# Substitutions in a minibinder for ribosomal protein uL22

The target is uL22, a protein of the large ribosomal subunit. Its site combines a helical surface with neighboring loops, and the binder is a 68-residue miniprotein with two helices.

Target sequence: METKAKLKYARISPRKVRRVTDVIKGKKAGDAMINLEFLPHRGSKIVAKILKSAMANAEQKKVADPESMKVSGVFVDQGPTMKRMKPRAMGRADTIRKRSSHITVILEE

Starting binder: KKFIIKILKIIKKIIKKILSRLVDEIIDLEDRHGGGSGEESKRLREKIKRLFYIARQLTRLIKKLEAA

Co-folded model of the target and the binder:
Amino acid sequence: METKAKLKYARISPRKVRRVTDVIKGKKAGDAMINLEFLPHRGSKIVAKILKSAMANAEQKKVADPESMKVSGVFVDQGPTMKRMKPRAMGRADTIRKRSSHITVILEE
Amino acid sequence: KKFIIKILKIIKKIIKKILSRLVDEIIDLEDRHGGGSGEESKRLREKIKRLFYIARQLTRLIKKLEAA
Repeated sequence: METKAKLKYARISPRKVRRVTDVIKGKKAGDAMINLEFLPHRGSKIVAKILKSAMANAEQKKVADPESMKVSGVFVDQGPTMKRMKPRAMGRADTIRKRSSHITVILEE
Repeated sequence: KKFIIKILKIIKKIIKKILSRLVDEIIDLEDRHGGGSGEESKRLREKIKRLFYIARQLTRLIKKLEAA
């Protein structure tokens, strides 16, 4: 049995999300949720919501214990990057990049 | 039992602060070294792994005591 959840257009860079994937990949969903609780990063909160959704999807498919499912895959794809310019004197502008991510979490019995 | 639960929750908060700091340190170290191939990175990763294990055991213990 395999279940998944995906969040598109997460307002976080893929690099920041990938740094928290190591604390969940290969672990039981329940263990992964606890690990994410102990990280105050915004990426951890986003991933925890997605993991929770994947567990809820498993409950809808009548998996008896979604917390015992293993996190078999965590995929982070680059989403759109917005460029924003801040006007400066002498015609110069600073570029501000707003990166986004598409995040997929897969649970497997 | 209530006093023990309070102490354990304080310890949980302390571990949470330590883990947050260590994860930030390993992220910064890996950014400087392109993947953290040194002995310092390895030792830090093992410390983080042990603390997550303790954190999980502590969380489960608190939950068990609250249910009893």

All structures and binding effects here are computed, and none has been tested experimentally. Each design alters the incumbent, the best binder so far, and its substitutions carry forward only if it takes that place.

## V23Q, I27Y, A55L, R56Q

Problem: Do V23Q, I27Y, A55L and R56Q sacrifice predicted binding strength?

Solution: Yes, strength is sacrificed. Neither this design nor the start docks reliably, so contacts cannot explain why. The start remains the incumbent.

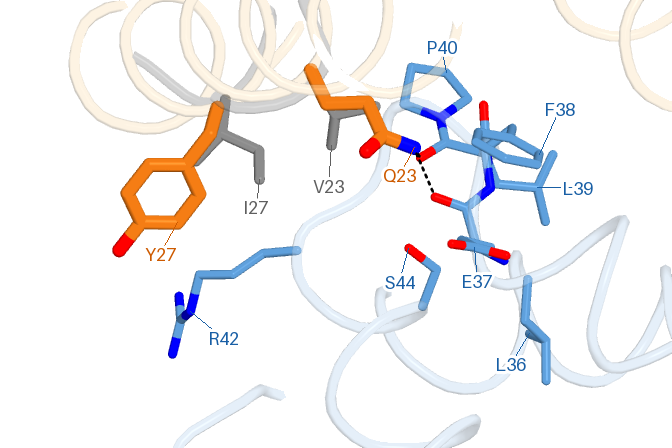
V23Q and I27Y near target F38, L39 and P40, with the old binder overlaid on the new pose (old side chains gray, new orange, target residues blue). The close-ups each come from a single predicted structure, whose polar contacts are dashed; the text goes by what most predictions agree on, which may be fewer bonds.

## A55G

Problem: Is A55G, in helix 2, predicted to be enhancing, neutral or detrimental?

Solution: Neutral. Removing the methyl group leaves the placement uncertain, and the incumbent stays.

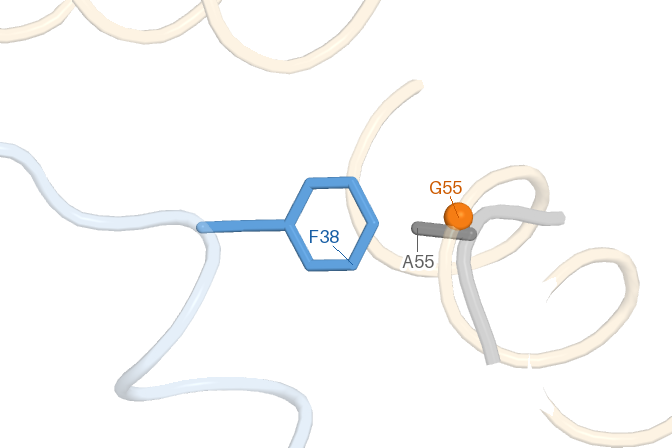
A55G beside target F38.

## K49E

Problem: What does K49E, in helix 2, do to modeled binding?

Solution: It strengthens binding, becoming the incumbent. A credible pose appears, with E49 salt-bridged to target K27. Reversing the charge probably turns repulsion between lysines into attraction.

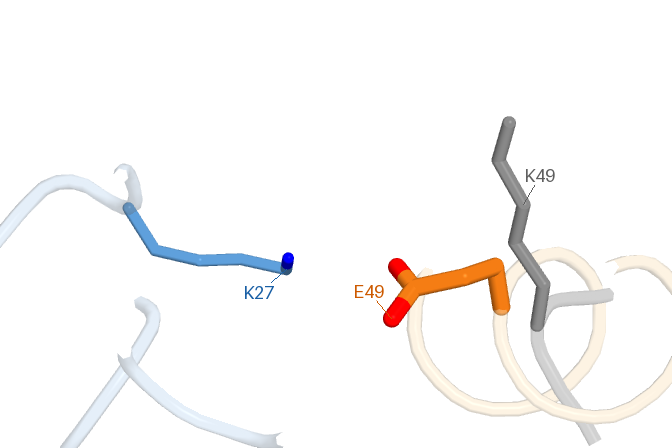
K49E beside target K27.

## S20A, F52L, K63R

Problem: What is the net predicted effect of S20A, F52L and K63R?

Solution: A net gain, and all are kept. A20 still rests against target P40, and L52 against target V23, N35 and L39, while R63 newly grazes target I34. Salt bridges form from binder K16 to target E37 and binder E30 to target R19. No single substitution can be credited.

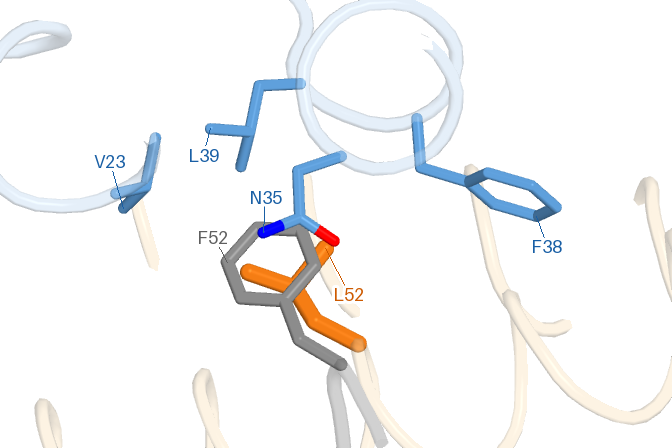
F52L among target V23, N35, F38 and L39.

## E30V, A55S

Problem: Do E30V and A55S cost predicted binding strength?

Solution: Yes, heavily, and the incumbent stays. The pose becomes unreliable. Valine cannot replace E30's salt bridge to target R19, and serine puts a hydroxyl where A55 meets target F38. Either could be responsible.

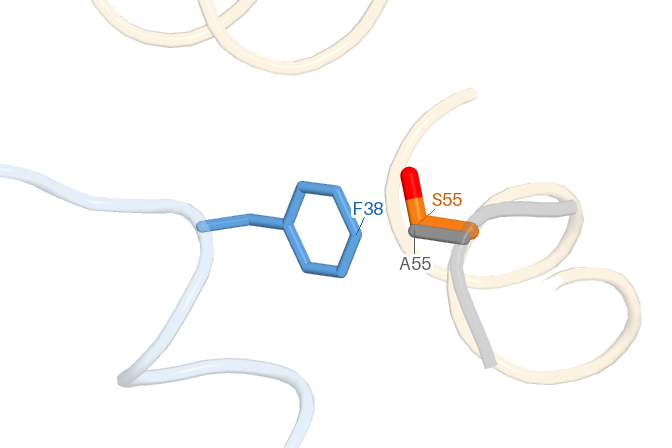
A55S beside target F38.

## V23G, I27H, E30D, E49K

Problem: Classify the modeled effect of V23G, I27H, E30D and E49K: enhancing, neutral or detrimental?

Solution: Detrimental, so none is kept. H27 gains a hydrogen bond to target R19, but G23 loses target P40 and H41. The shorter D30 gives up the R19 salt bridge, and K49 undoes the helpful pairing with target K27.

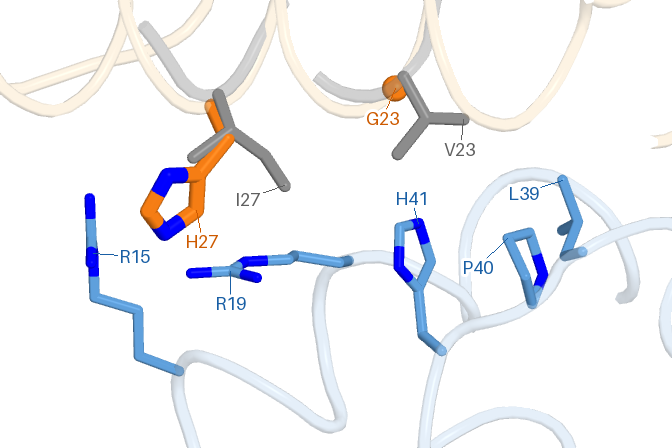
I27H and V23G near target R19, P40 and H41.

## K16R, V23I, R56G

Problem: What do K16R, V23I and R56G do to predicted binding?

Solution: They weaken it sharply and are discarded. No dependable pose remains. Glycine removes R56's packing against target D31 and I34 and its hydrogen bond to N35, though the larger side chains at binder 16 and 23 may also interfere.

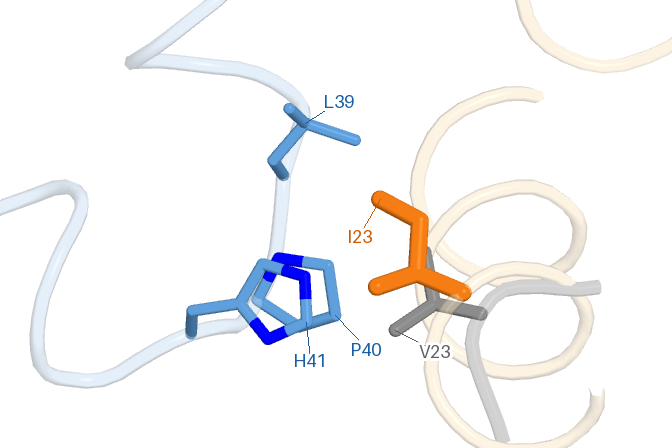
V23I near target L39, P40 and H41, overlaid on the earlier design's pose.

## D24A, A55G, A68Q

Problem: What net effect is expected from D24A, A55G and A68Q?

Solution: A net gain, giving a new incumbent. Binder positions 24 and 68 stay off the target, and G55 only brushes target I34 and F38. Binder E30 gains a salt bridge to target R15, but the contacts do not reveal which substitution helps.

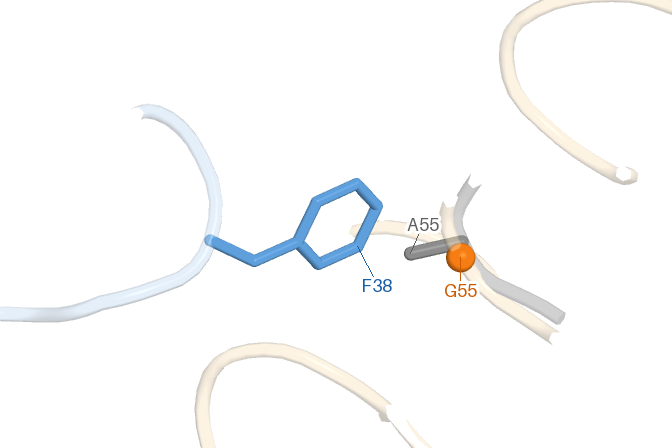
A55G next to target F38.

## I15V, D31W

Problem: Do I15V and D31W, in helix 1, sacrifice modeled strength?

Solution: Yes, and the incumbent stays. V15 still meets target F38, but W31 loses the aspartate's salt bridge to target R15 and adds no contact. The lost charge is the likelier cause.

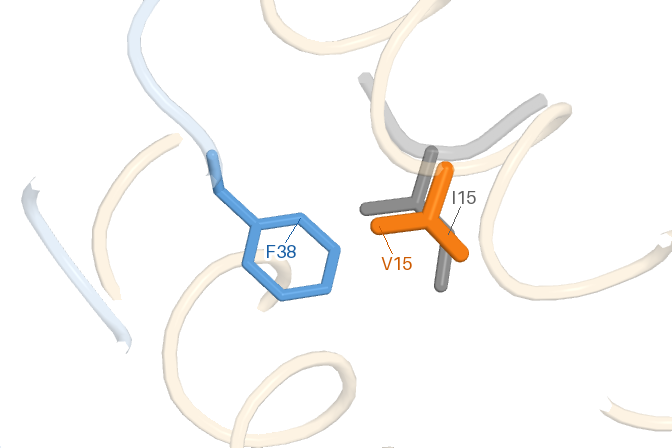
I15V beside target F38.

## A20G, L52F, R56Q

Problem: Are A20G, L52F and R56Q enhancing, neutral or detrimental to predicted affinity?

Solution: Strongly detrimental, so they are dropped. G20 nearly loses target P40, and the bulkier F52 trades target L39 for F38. Q56 keeps arginine's contacts but lacks its charge beside target D31. The blame cannot be apportioned.

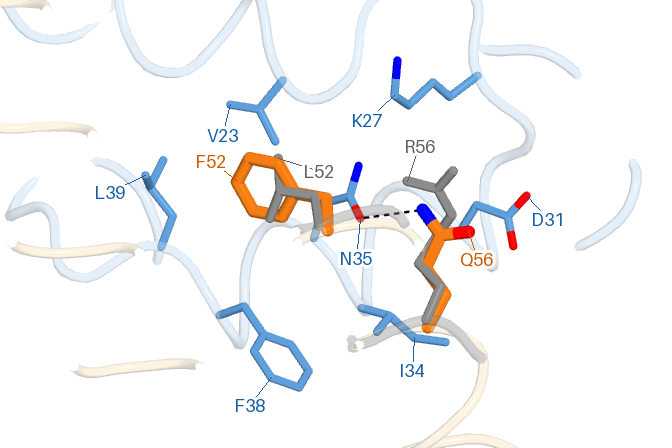
L52F and R56Q near target V23, D31, I34, N35 and F38.

## I4R, I11E, V23A, I27D

Problem: What do I4R, I11E, V23A and I27D, in helix 1, do to computed binding?

Solution: They strengthen it and carry forward. D27 retains isoleucine's packing against target R19, adding a salt bridge to it and a hydrogen bond to target H41. This plausibly drives the gain, although it is not tested alone. A23 touches target P40 and H41 only lightly, and binder positions 4 and 11 make no lasting contact.

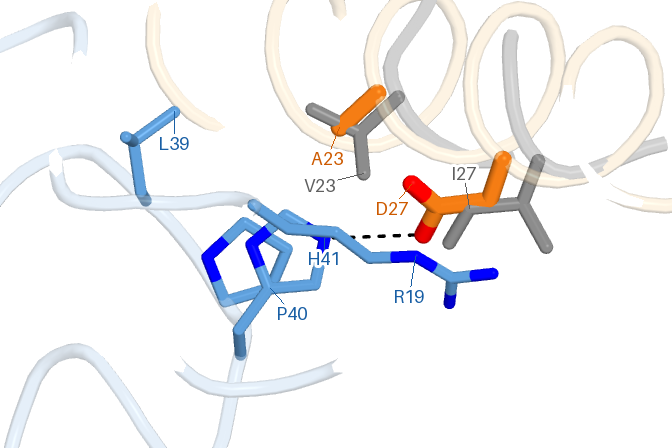
I27D and V23A near target R19, P40 and H41.

## K12L, L52F, G55N, R60L

Problem: What is the net predicted effect of K12L, L52F, G55N and R60L?

Solution: A large net loss, leaving the incumbent in place. Docking becomes uncertain. The leucines cannot form K12's salt bridge to target E37 or R60's to target D31, and F52 and N55 may crowd target F38.

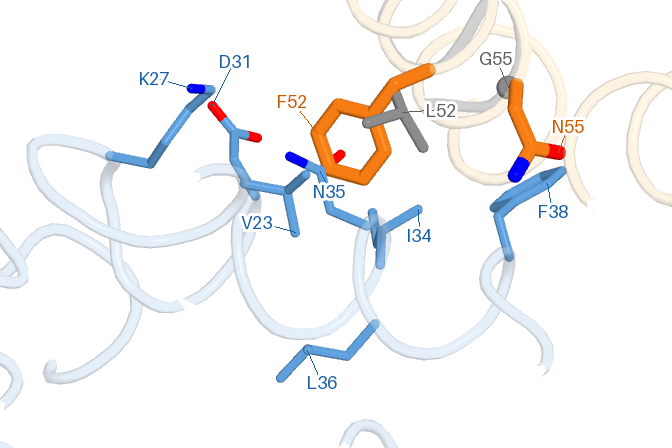
L52F and G55N near target V23, N35 and F38, overlaid on the earlier design's pose.

## K9N, I48M

Problem: Do K9N and I48M sacrifice predicted strength?

Solution: No, strength improves, and both are kept. Unlike isoleucine, the longer, flexible M48 in helix 2 reaches target L39. This packing may outweigh the contacts lost at binder E30 and L52. Binder position 9 stays clear of the target.

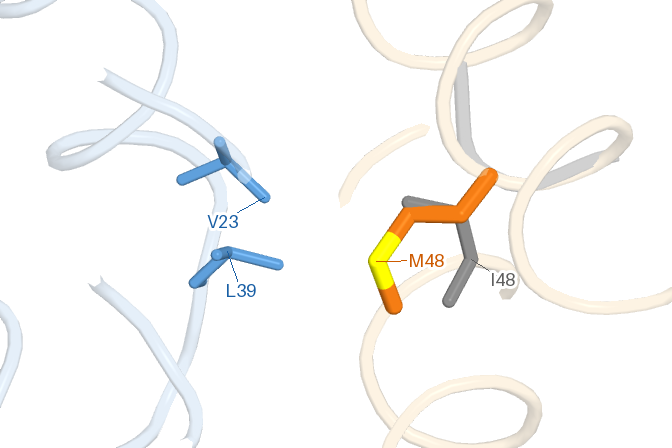
I48M near target V23 and L39.

## D31Y, E49F, L52R

Problem: Classify the predicted effect of D31Y, E49F and L52R: enhancing, neutral or detrimental?

Solution: Severely detrimental, so the incumbent stays. The aromatic residues forfeit salt bridges to target R15, R19 and K27. R52 leaves target V23 and N35 to hydrogen-bond with the F38 backbone, apparently too little compensation.

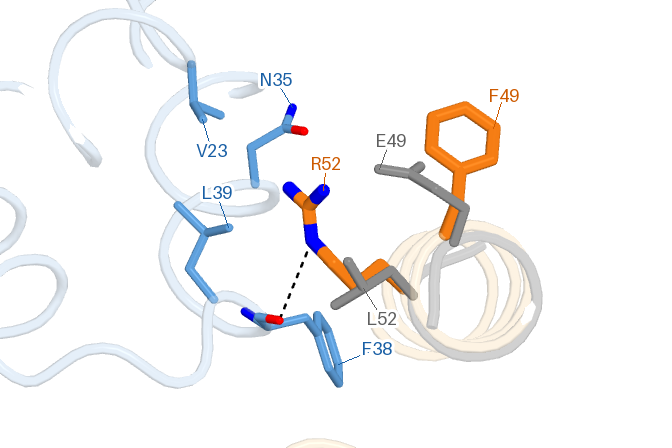
L52R and E49F near target V23, N35, F38 and L39, with the old binder overlaid on the new pose.

## D27E, R45Q, E49Q, R56Y

Problem: What do D27E, R45Q, E49Q and R56Y do to modeled binding?

Solution: They weaken it greatly and are set aside. The longer E27 keeps its salt bridge to target R19 but loses H41. Q45 and Q49 release target D22 and K27, while Y56 exchanges a salt bridge with target D31 for a hydrogen bond and loses N35. Neutral side chains seem poor replacements for these charges.

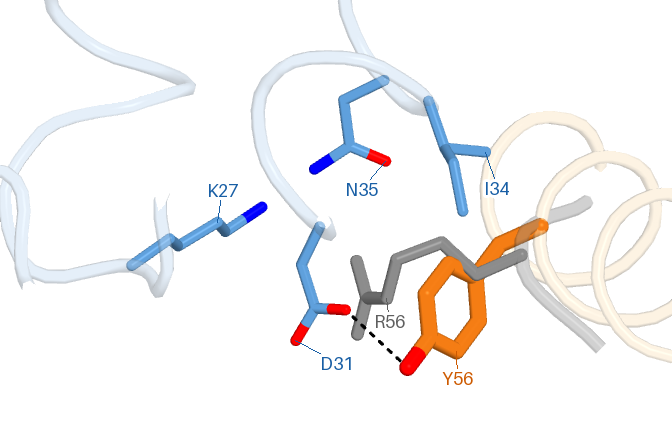
R56Y near target D31, I34 and N35.

## D27P, E49Y, R63D

Problem: What net effect is predicted for D27P, E49Y and R63D?

Solution: A steep net loss, so none is kept. P27 still touches target R19 but loses the polar bonds to it and H41, and may distort helix 1. Y49 loses the salt bridge to target K27, and the short D63 no longer reaches target I34.

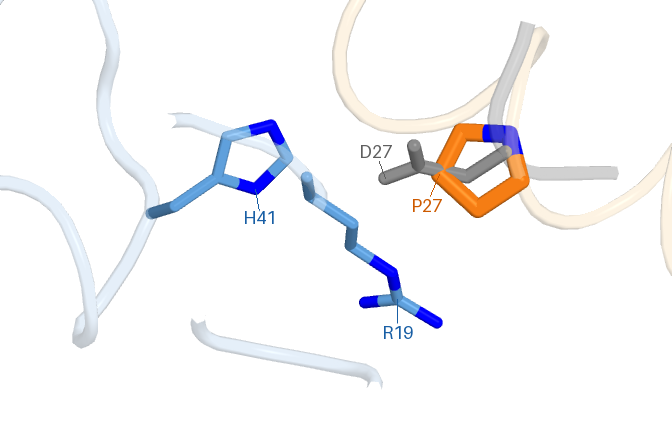
D27P near target R19 and H41.

## A23S, R45H, R60S

Problem: Do A23S, R45H and R60S cost expected binding strength?

Solution: Yes, substantially, and the incumbent stays. S23 gains a hydrogen bond to target H41, but binder D27 loses its own. H45 and S60 give up salt bridges to target D22 and D31, and binder positions 60 and 63 both leave target I34. Losing the arginines probably matters most.

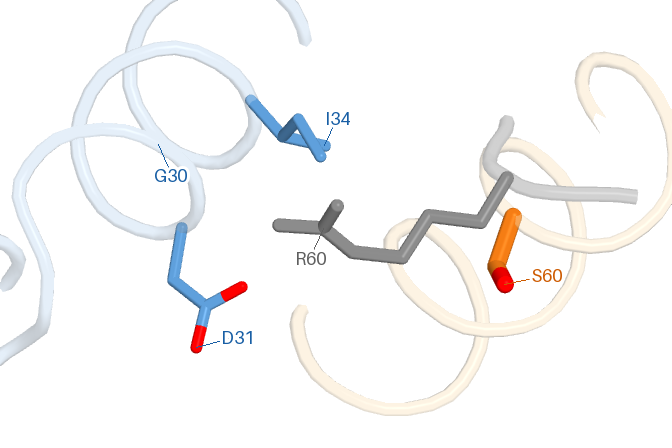
R60S near target G30, D31 and I34.

## What uL22 wants from a binder

The best design is the incumbent formed by adding K9N and I48M, with a confidently modeled interface and far better predicted binding than the start.

Final binder: KKFRIKILNIEKKIIKKILARLAAEIDDLEDRHGGGSGEESKRLREKMERLLYIGRQLTRLIRKLEAQ

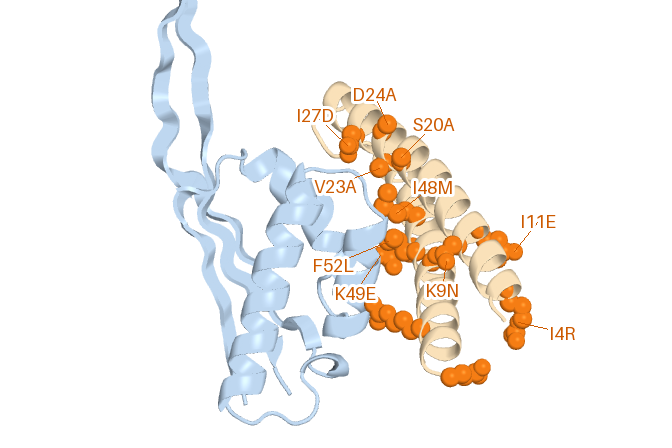
The final complex, with the target pale blue, the binder pale orange and side chains that differ from the start as orange spheres.

The predictions favor matched charges around nonpolar packing. On helix 1, they favor aspartates at 27 and 31 facing target R15, R19 and H41, and lysines at 12 and 16 facing target E37. Binder I15 and L19 cover target F38, and A20 meets target P40.

On helix 2, they favor glutamate at 49 for target K27, the only gain traced to a single substitution. Binder R45 pairs with target D22, and R56 and R60 pair with target D31 while joining binder T59 and R63 against target I34. Aliphatic side chains suit binder 48 and 52, with methionine reaching target L39 and leucine meeting target V23 and N35.

The predictions disfavor neutralizing or reversing the paired charges, putting phenylalanine or arginine at binder 52, and placing proline at binder 27. These cautions come mostly from grouped substitutions, so each individual cost remains uncertain.